# Mutating a nanobody against butyrate kinase

The target is butyrate kinase from Clostridia, possibly just one domain of it: MKILVMNCGSSSLKYQLLDMENNKVLAKGLAERIGISDSLLTHQAEGKEKVKIQRDMKITEAIQLVWKFSG

The starting nanobody, numbered sequentially along its chain: QVQLQESGGGLVQAGGSLRLSCAASAALSSFDGVGWYRQAPGKERAAAAAAFKGAKNTAADSVKGRFTISRDNAKNTVYLQMNSLKPEDTAVYYCAAALPGSYYWDYWGQGTQVTVSS

Predicted structure:
Amino acid sequence: MKILVMNCGSSSLKYQLLDMENNKVLAKGLAERIGISDSLLTHQAEGKEKVKIQRDMKITEAIQLVWKFSG
Amino acid sequence: QVQLQESGGGLVQAGGSLRLSCAASAALSSFDGVGWYRQAPGKERAAAAAAFKGAKNTAADSVKGRFTISRDNAKNTVYLQMNSLKPEDTAVYYCAAALPGSYYWDYWGQGTQVTVSS
Repeated sequence: MKILVMNCGSSSLKYQLLDMENNKVLAKGLAERIGISDSLLTHQAEGKEKVKIQRDMKITEAIQLVWKFSG
Repeated sequence: QVQLQESGGGLVQAGGSLRLSCAASAALSSFDGVGWYRQAPGKERAAAAAAFKGAKNTAADSVKGRFTISRDNAKNTVYLQMNSLKPEDTAVYYCAAALPGSYYWDYWGQGTQVTVSS
């Protein structure tokens, strides 16, 4: 079972994606300026290189990108 | 059902260049994003480059400055220009596309082998 644990600010999201069956952190990252122009998602999956995506994004779009790059 | 078909893989010497193509059976404007993934021997498949609507293109740090993703909307084709190739770039390269609002890459190609010799 995978759980996304989020700490939400007014325009930011710091997160970890957890594999609860294996007690592993699968990914972590930070989305900044959510709902404002020029939002930035910085995402790193375990054992992989960072991915940075800069686009205008709302919180749902940021979460969609987190899942897309965590699989 | 959208289909993606990669081509352009092959054997190339280190320092060389290669351009991969990904032909889509639907207009590229129907996607929110396109990407190139690669899977090296013994490793998990990982993103190499991606392009999303309204975003700057992104690339893995190990290929930044060397790999450029682009598209030709008239041909419904996505490209990956690979320059200054290194043996560690040897992998099967997969094209992927995502629909607007999706949490996943909705479509994947079958992959094309790139082998970089020293």

All structures and effects described here were computed, and none was measured by experiment.

## Step 1: Tyr54 and Lys103

Once the nanobody had tyrosine in place of Gly54 and lysine in place of Tyr103, the predicted interaction weakened sharply. In CDR3, Tyr103 had rested against the target's helical Ile63, Gln64 and Trp67, and made a backbone hydrogen bond with its Lys68. Gly54, in CDR2, had only grazed the target. The variant had no reliable pose, and either the lost ring or the added bulk could have been responsible.

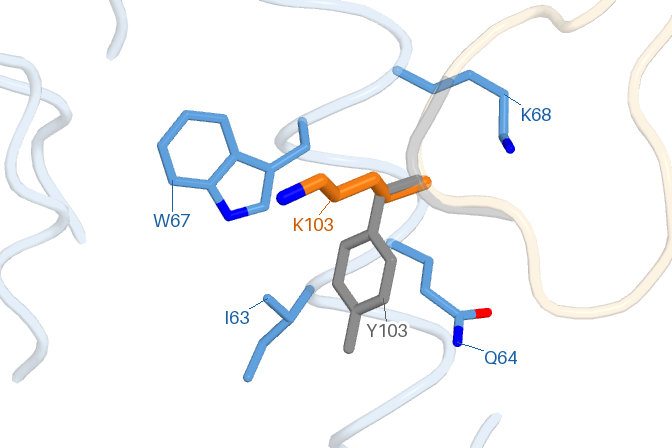
Lysine in place of Tyr103, overlaid on the earlier pose near target Ile63, Gln64, Trp67 and Lys68, with the old side chain gray, the new one orange and the target blue. These views use one predicted model apiece and draw its polar contacts as dashes; only those that persist from model to model count as bonds in the text.

## Step 2: Arg53

In simulations, the variant with arginine in place of Lys53 bound about as favorably as the starting design, which remained the current lead. Both CDR2 residues made a backbone hydrogen bond to the target's Arg55, and the swap preserved a long, positive side chain.

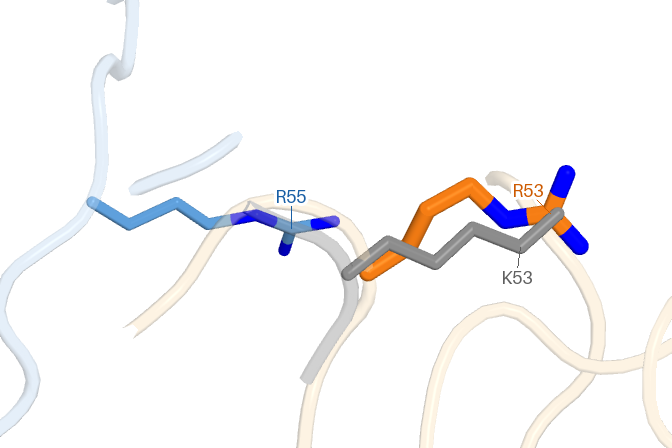
Arginine in place of Lys53, with target Arg55.

## Step 3: Arg30 and Gly55

With arginine in place of Ser30 and glycine in place of Ala55, predicted binding strength grew, and both mutations were carried forward. Position 30, in CDR1, made no steady contact before or after. Gly55 gave up most of alanine's contact with the target's Arg55, but the nanobody's Phe52 now packed against that arginine and its Lys56 against target Gln54. Glycine may have let CDR2 settle against this strand, though it was not tested alone.

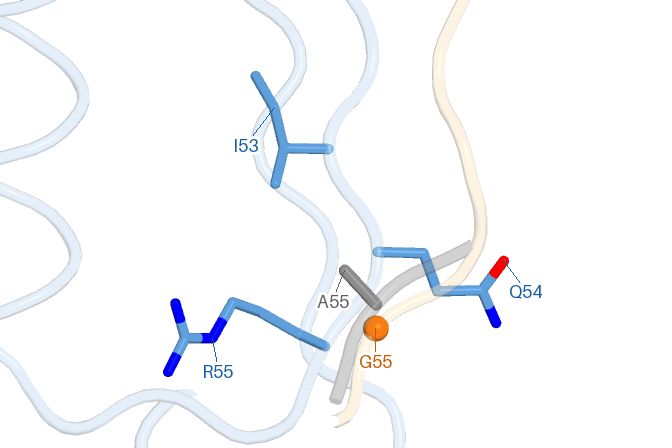
Glycine in place of Ala55, with target Ile53, Gln54 and Arg55.

## Step 4: Met104

Carrying methionine in place of Tyr104, the binder formed a far weaker predicted interaction than the current lead. Tyr104 had made a backbone hydrogen bond to the target's Lys68, and without it no dependable pose emerged. Methionine offers the same backbone, so the ring may have helped hold CDR3 in shape.

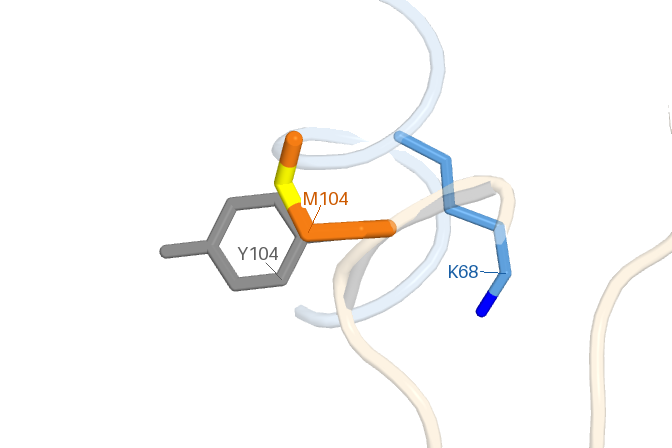
Methionine in place of Tyr104, with target Lys68.

## Step 5: Ser98 and Ser101

For serine in place of both Ala98 and Gly101, the computed outcome was positive for binding, and the pair joined the current lead. Ser98 kept alanine's packing against the target's Lys68 and added a hydrogen bond to it, a natural role for a small hydroxyl beside a lysine. Ser101 simply retained glycine's backbone hydrogen bond to target Gln64.

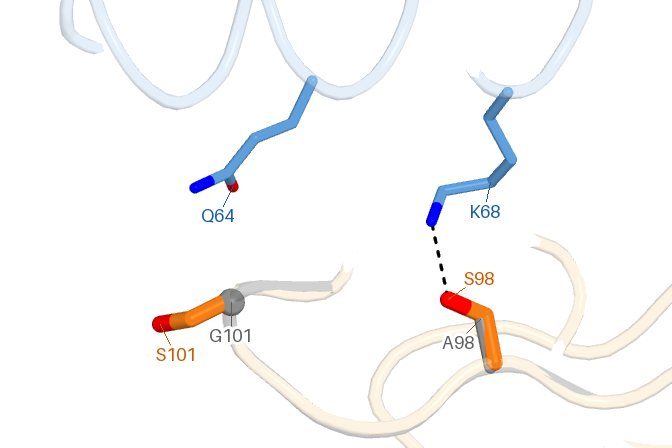
Serines in place of Ala98 and Gly101, with target Gln64 and Lys68.

## Step 6: Ser54 and Leu102

Versus the current lead, serine in place of Gly54 with leucine in place of Ser102 was predicted to bind far worse. Gly54 had brushed the target's Arg55, while Ser102 had made a backbone hydrogen bond to its Lys68. The variant could not be placed confidently. Both side chains grew, so either loop may have been distorted.

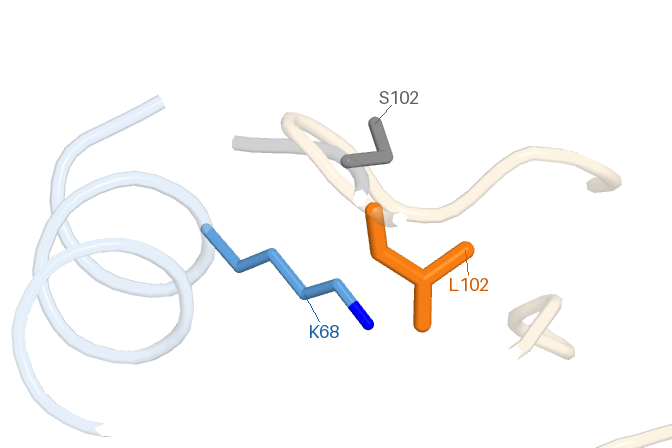
Leucine in place of Ser102, with target Lys68.

## Step 7: His55 and Trp103

Once histidine was introduced in place of Gly55 and tryptophan in place of Tyr103, the modelled interaction weakened greatly. No trustworthy pose remained. Histidine put a ring where glycine had skimmed the target's Gln54 and Arg55, and tryptophan enlarged the ring facing its helix. Either could have caused crowding.

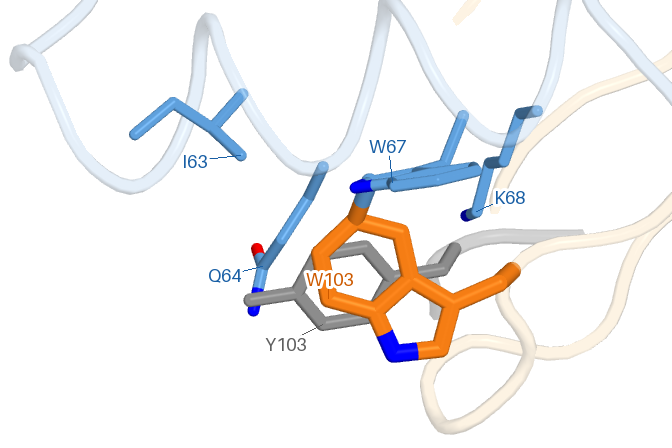
Tryptophan in place of Tyr103, with target Ile63, Gln64, Trp67 and Lys68.

## Step 8: Leu50 and Trp103

In simulations, the variant with leucine in place of Ala50 and tryptophan in place of Tyr103 bound far less favorably than the current lead. Trp103 kept tyrosine's contacts, and the neighboring Tyr104 gained one with target Trp67. Leu50, in CDR2, pressed on the target's Phe69, which alanine had hardly reached.

However, the nanobody's Ala47 and Trp105 both lost Phe69, its Ala46 lost target Lys48, and its Asp61 came near the like-charged target Glu49. Leucine may have wedged the surfaces apart, though tryptophan could share the blame.

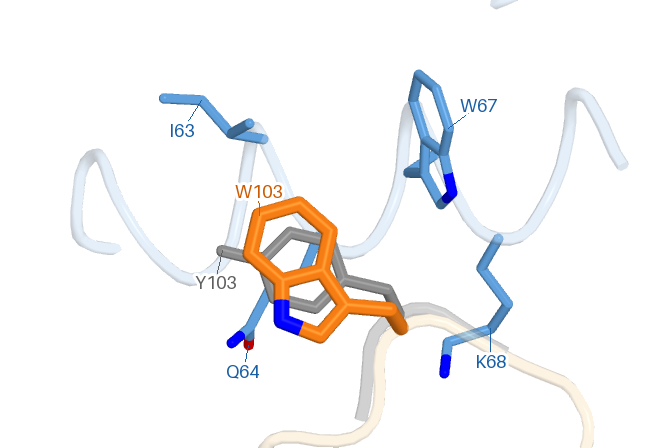
Tryptophan in place of Tyr103, shown beside target Ile63, Gln64, Trp67 and Lys68.

## Step 9: Ile102 and Leu104

With isoleucine in place of Ser102 and leucine in place of Tyr104, predicted binding strength shrank dramatically. Both original residues had made backbone hydrogen bonds to the target's Lys68, and the variant found no convincing pose. As in step 4, removing the ring at 104 may have been enough.

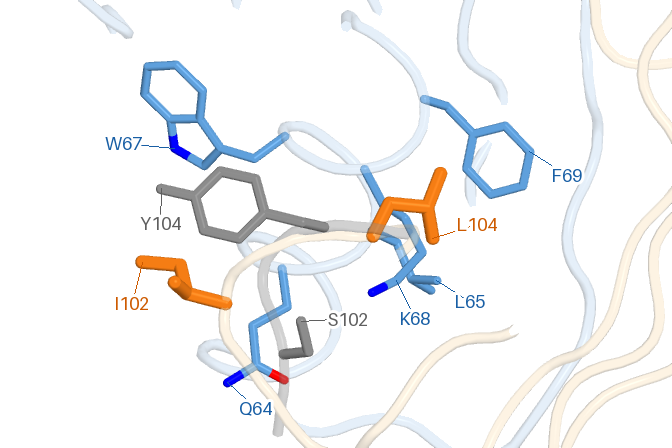
Isoleucine in place of Ser102 and leucine in place of Tyr104, overlaid on the earlier pose near target Gln64, Leu65, Trp67, Lys68 and Phe69.

## Step 10: Ile53 and Gly101

Carrying isoleucine in place of Lys53 and glycine in place of Ser101, the binder formed a weaker predicted interaction than the current lead. The backbone hydrogen bonds to the target's Arg55 and Gln64 both survived, so the contacts did not explain the decline. Since arginine had been tolerated at 53, a long, charged side chain may suit that spot better than a branched, oily one.

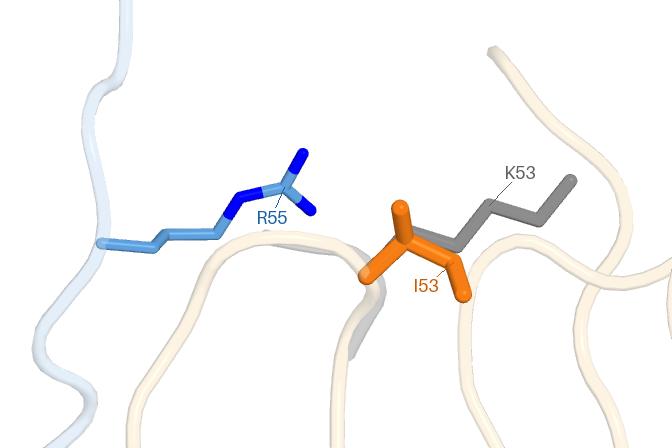
Isoleucine in place of Lys53, with target Arg55.

## Step 11: Leu50 and Met98

For leucine in place of Ala50 with methionine in place of Ser98, the computed outcome was strongly negative for binding. The pose became uncertain. Methionine removed the hydroxyl that had bonded to the target's Lys68, and leucine again added bulk beside its Phe69, so either mutation could have done the damage.

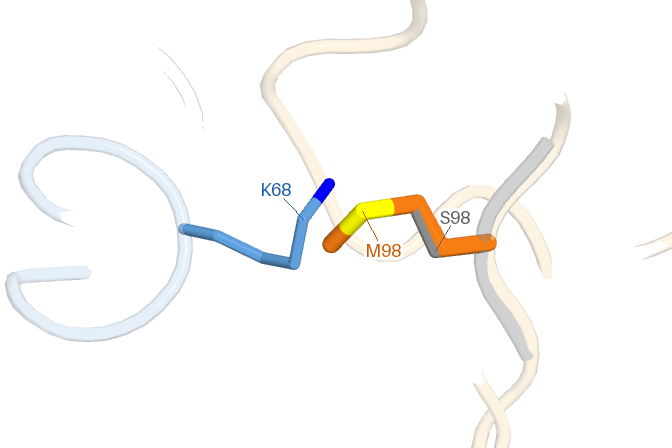
Methionine in place of Ser98, overlaid on the earlier pose near target Lys68.

## Step 12: Met98 and Thr102

Versus the current lead, methionine in place of Ser98 with threonine in place of Ser102 was expected to bind far worse. Both serines had engaged the target's Lys68, and again no reliable pose appeared. Threonine is the milder change, which casts suspicion on methionine, although every replacement for Ser102 had come in a poorly performing pair.

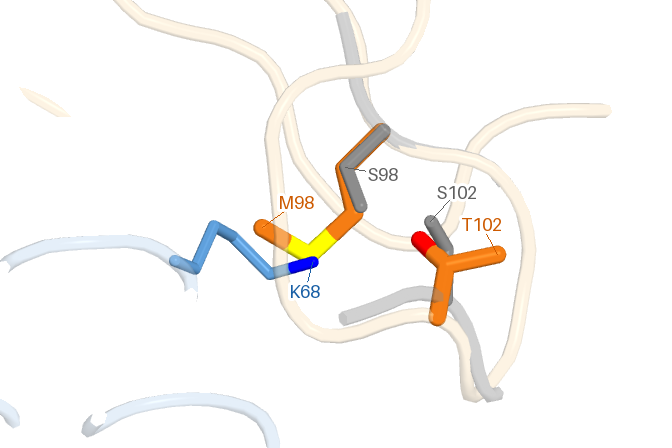
Methionine in place of Ser98 and threonine in place of Ser102, overlaid on the earlier pose near target Lys68.

## Step 13: Gly30 and Val58

Once glycine was introduced in place of Arg30 and valine in place of Thr58, the predicted interaction persisted almost unaltered, and neither was kept. Position 30 still had no steady partner, hinting that Gly55 had mattered more in step 3. In CDR2, Thr58 had packed against the target's Lys52 and hydrogen-bonded to its backbone. Valine instead leaned on target Ile53, perhaps an even trade of polar for hydrophobic contact.

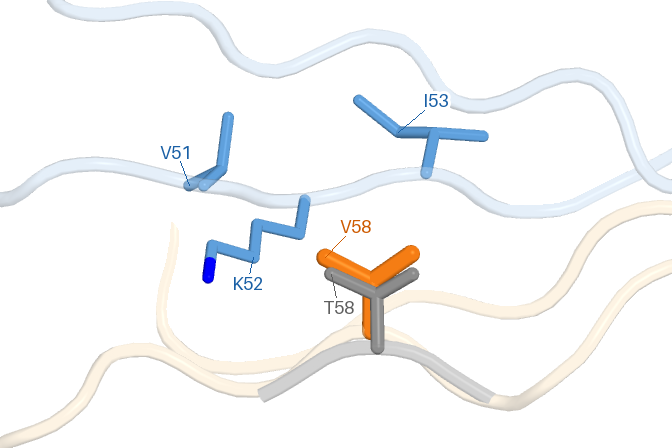
Valine in place of Thr58, with target Val51, Lys52 and Ile53.

## Step 14: Arg54 and Leu55

In simulations, the variant with arginine in place of Gly54 and leucine in place of Gly55 bound far less favorably than the current lead. Both glycines had lain lightly against the target's Arg55, and their replacements left no credible pose. The loop may need glycine's flexibility, and a new positive charge beside that arginine could also have hurt.

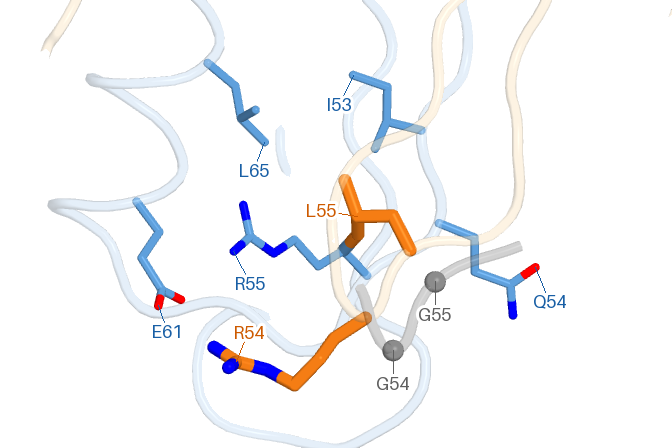
Arginine in place of Gly54 and leucine in place of Gly55, with target Ile53, Gln54, Arg55, Glu61 and Leu65.

## Step 15: Phe58

With phenylalanine in place of Thr58, predicted binding strength grew, and the variant became the current lead. The ring gave up threonine's hydrogen bond but spread across the target's Val51, Lys52 and Ile53, where valine had reached only Ile53. This broader hydrophobic contact apparently also outweighed two framework losses, the nanobody's Ala46 against target Lys48 and its Ala60 against target Glu49.

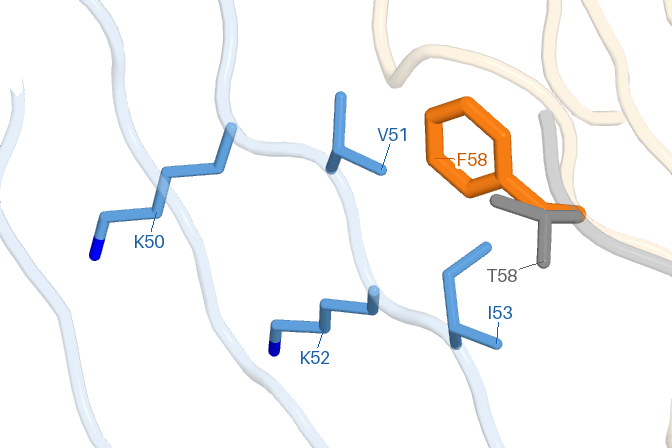
Phenylalanine in place of Thr58, with target Lys50, Val51, Lys52 and Ile53.

## Step 16: Gly101

Carrying glycine in place of Ser101, the binder formed a predicted interaction that roughly matched the current lead's, so serine stayed. The backbone hydrogen bond to the target's Gln64 held either way. This suggested that Ser98 had driven the gain in step 5, and Ile53 the decline in step 10.

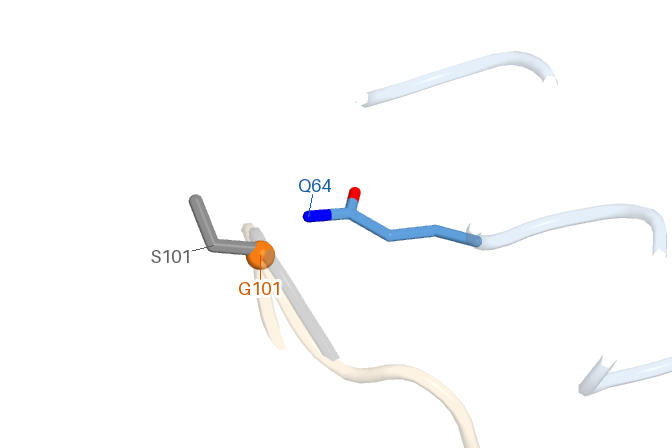
Glycine in place of Ser101, with target Gln64.

## The resulting design

The best design came from step 15 and carried Arg30, Gly55, Phe58, Ser98 and Ser101. It had a confidently modelled interface and was predicted to bind far better than the starting nanobody.

Its sequence: QVQLQESGGGLVQAGGSLRLSCAASAALSRFDGVGWYRQAPGKERAAAAAAFKGGKNFAADSVKGRFTISRDNAKNTVYLQMNSLKPEDTAVYYCAASLPSSYYWDYWGQGTQVTVSS

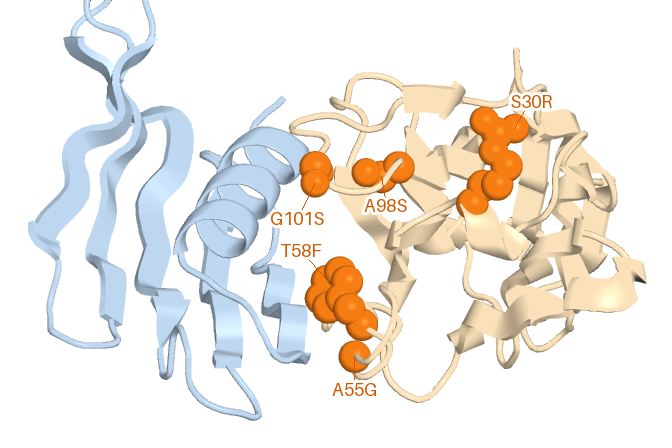
The final complex, with the target pale blue, the binder pale orange and the side chains that differ from the start as orange spheres.

## What this target wants

At the target's helix, the predictions favor a CDR3 gathered around Lys68. The binder's Ser98 supplies a small hydrogen-bonding side chain, Ser102, Tyr103 and Tyr104 make backbone hydrogen bonds, and Trp105 packs against both Lys68 and target Phe69.

Along the target's strand, they favor aromatic rings at binder positions 52 and 58, lysine or arginine at 53, and glycines at 54 and 55. The binder's Asp32 and Glu44, never varied, form salt bridges with target Arg55 and Lys48. Binder positions 30 and 101 appear more forgiving.

The clearest thing to avoid is losing the binder's Tyr104 ring. The predictions also disfavor larger residues at its positions 50, 54, 55, 98 and 102, and lysine or tryptophan at 103, though these were only tested in pairs.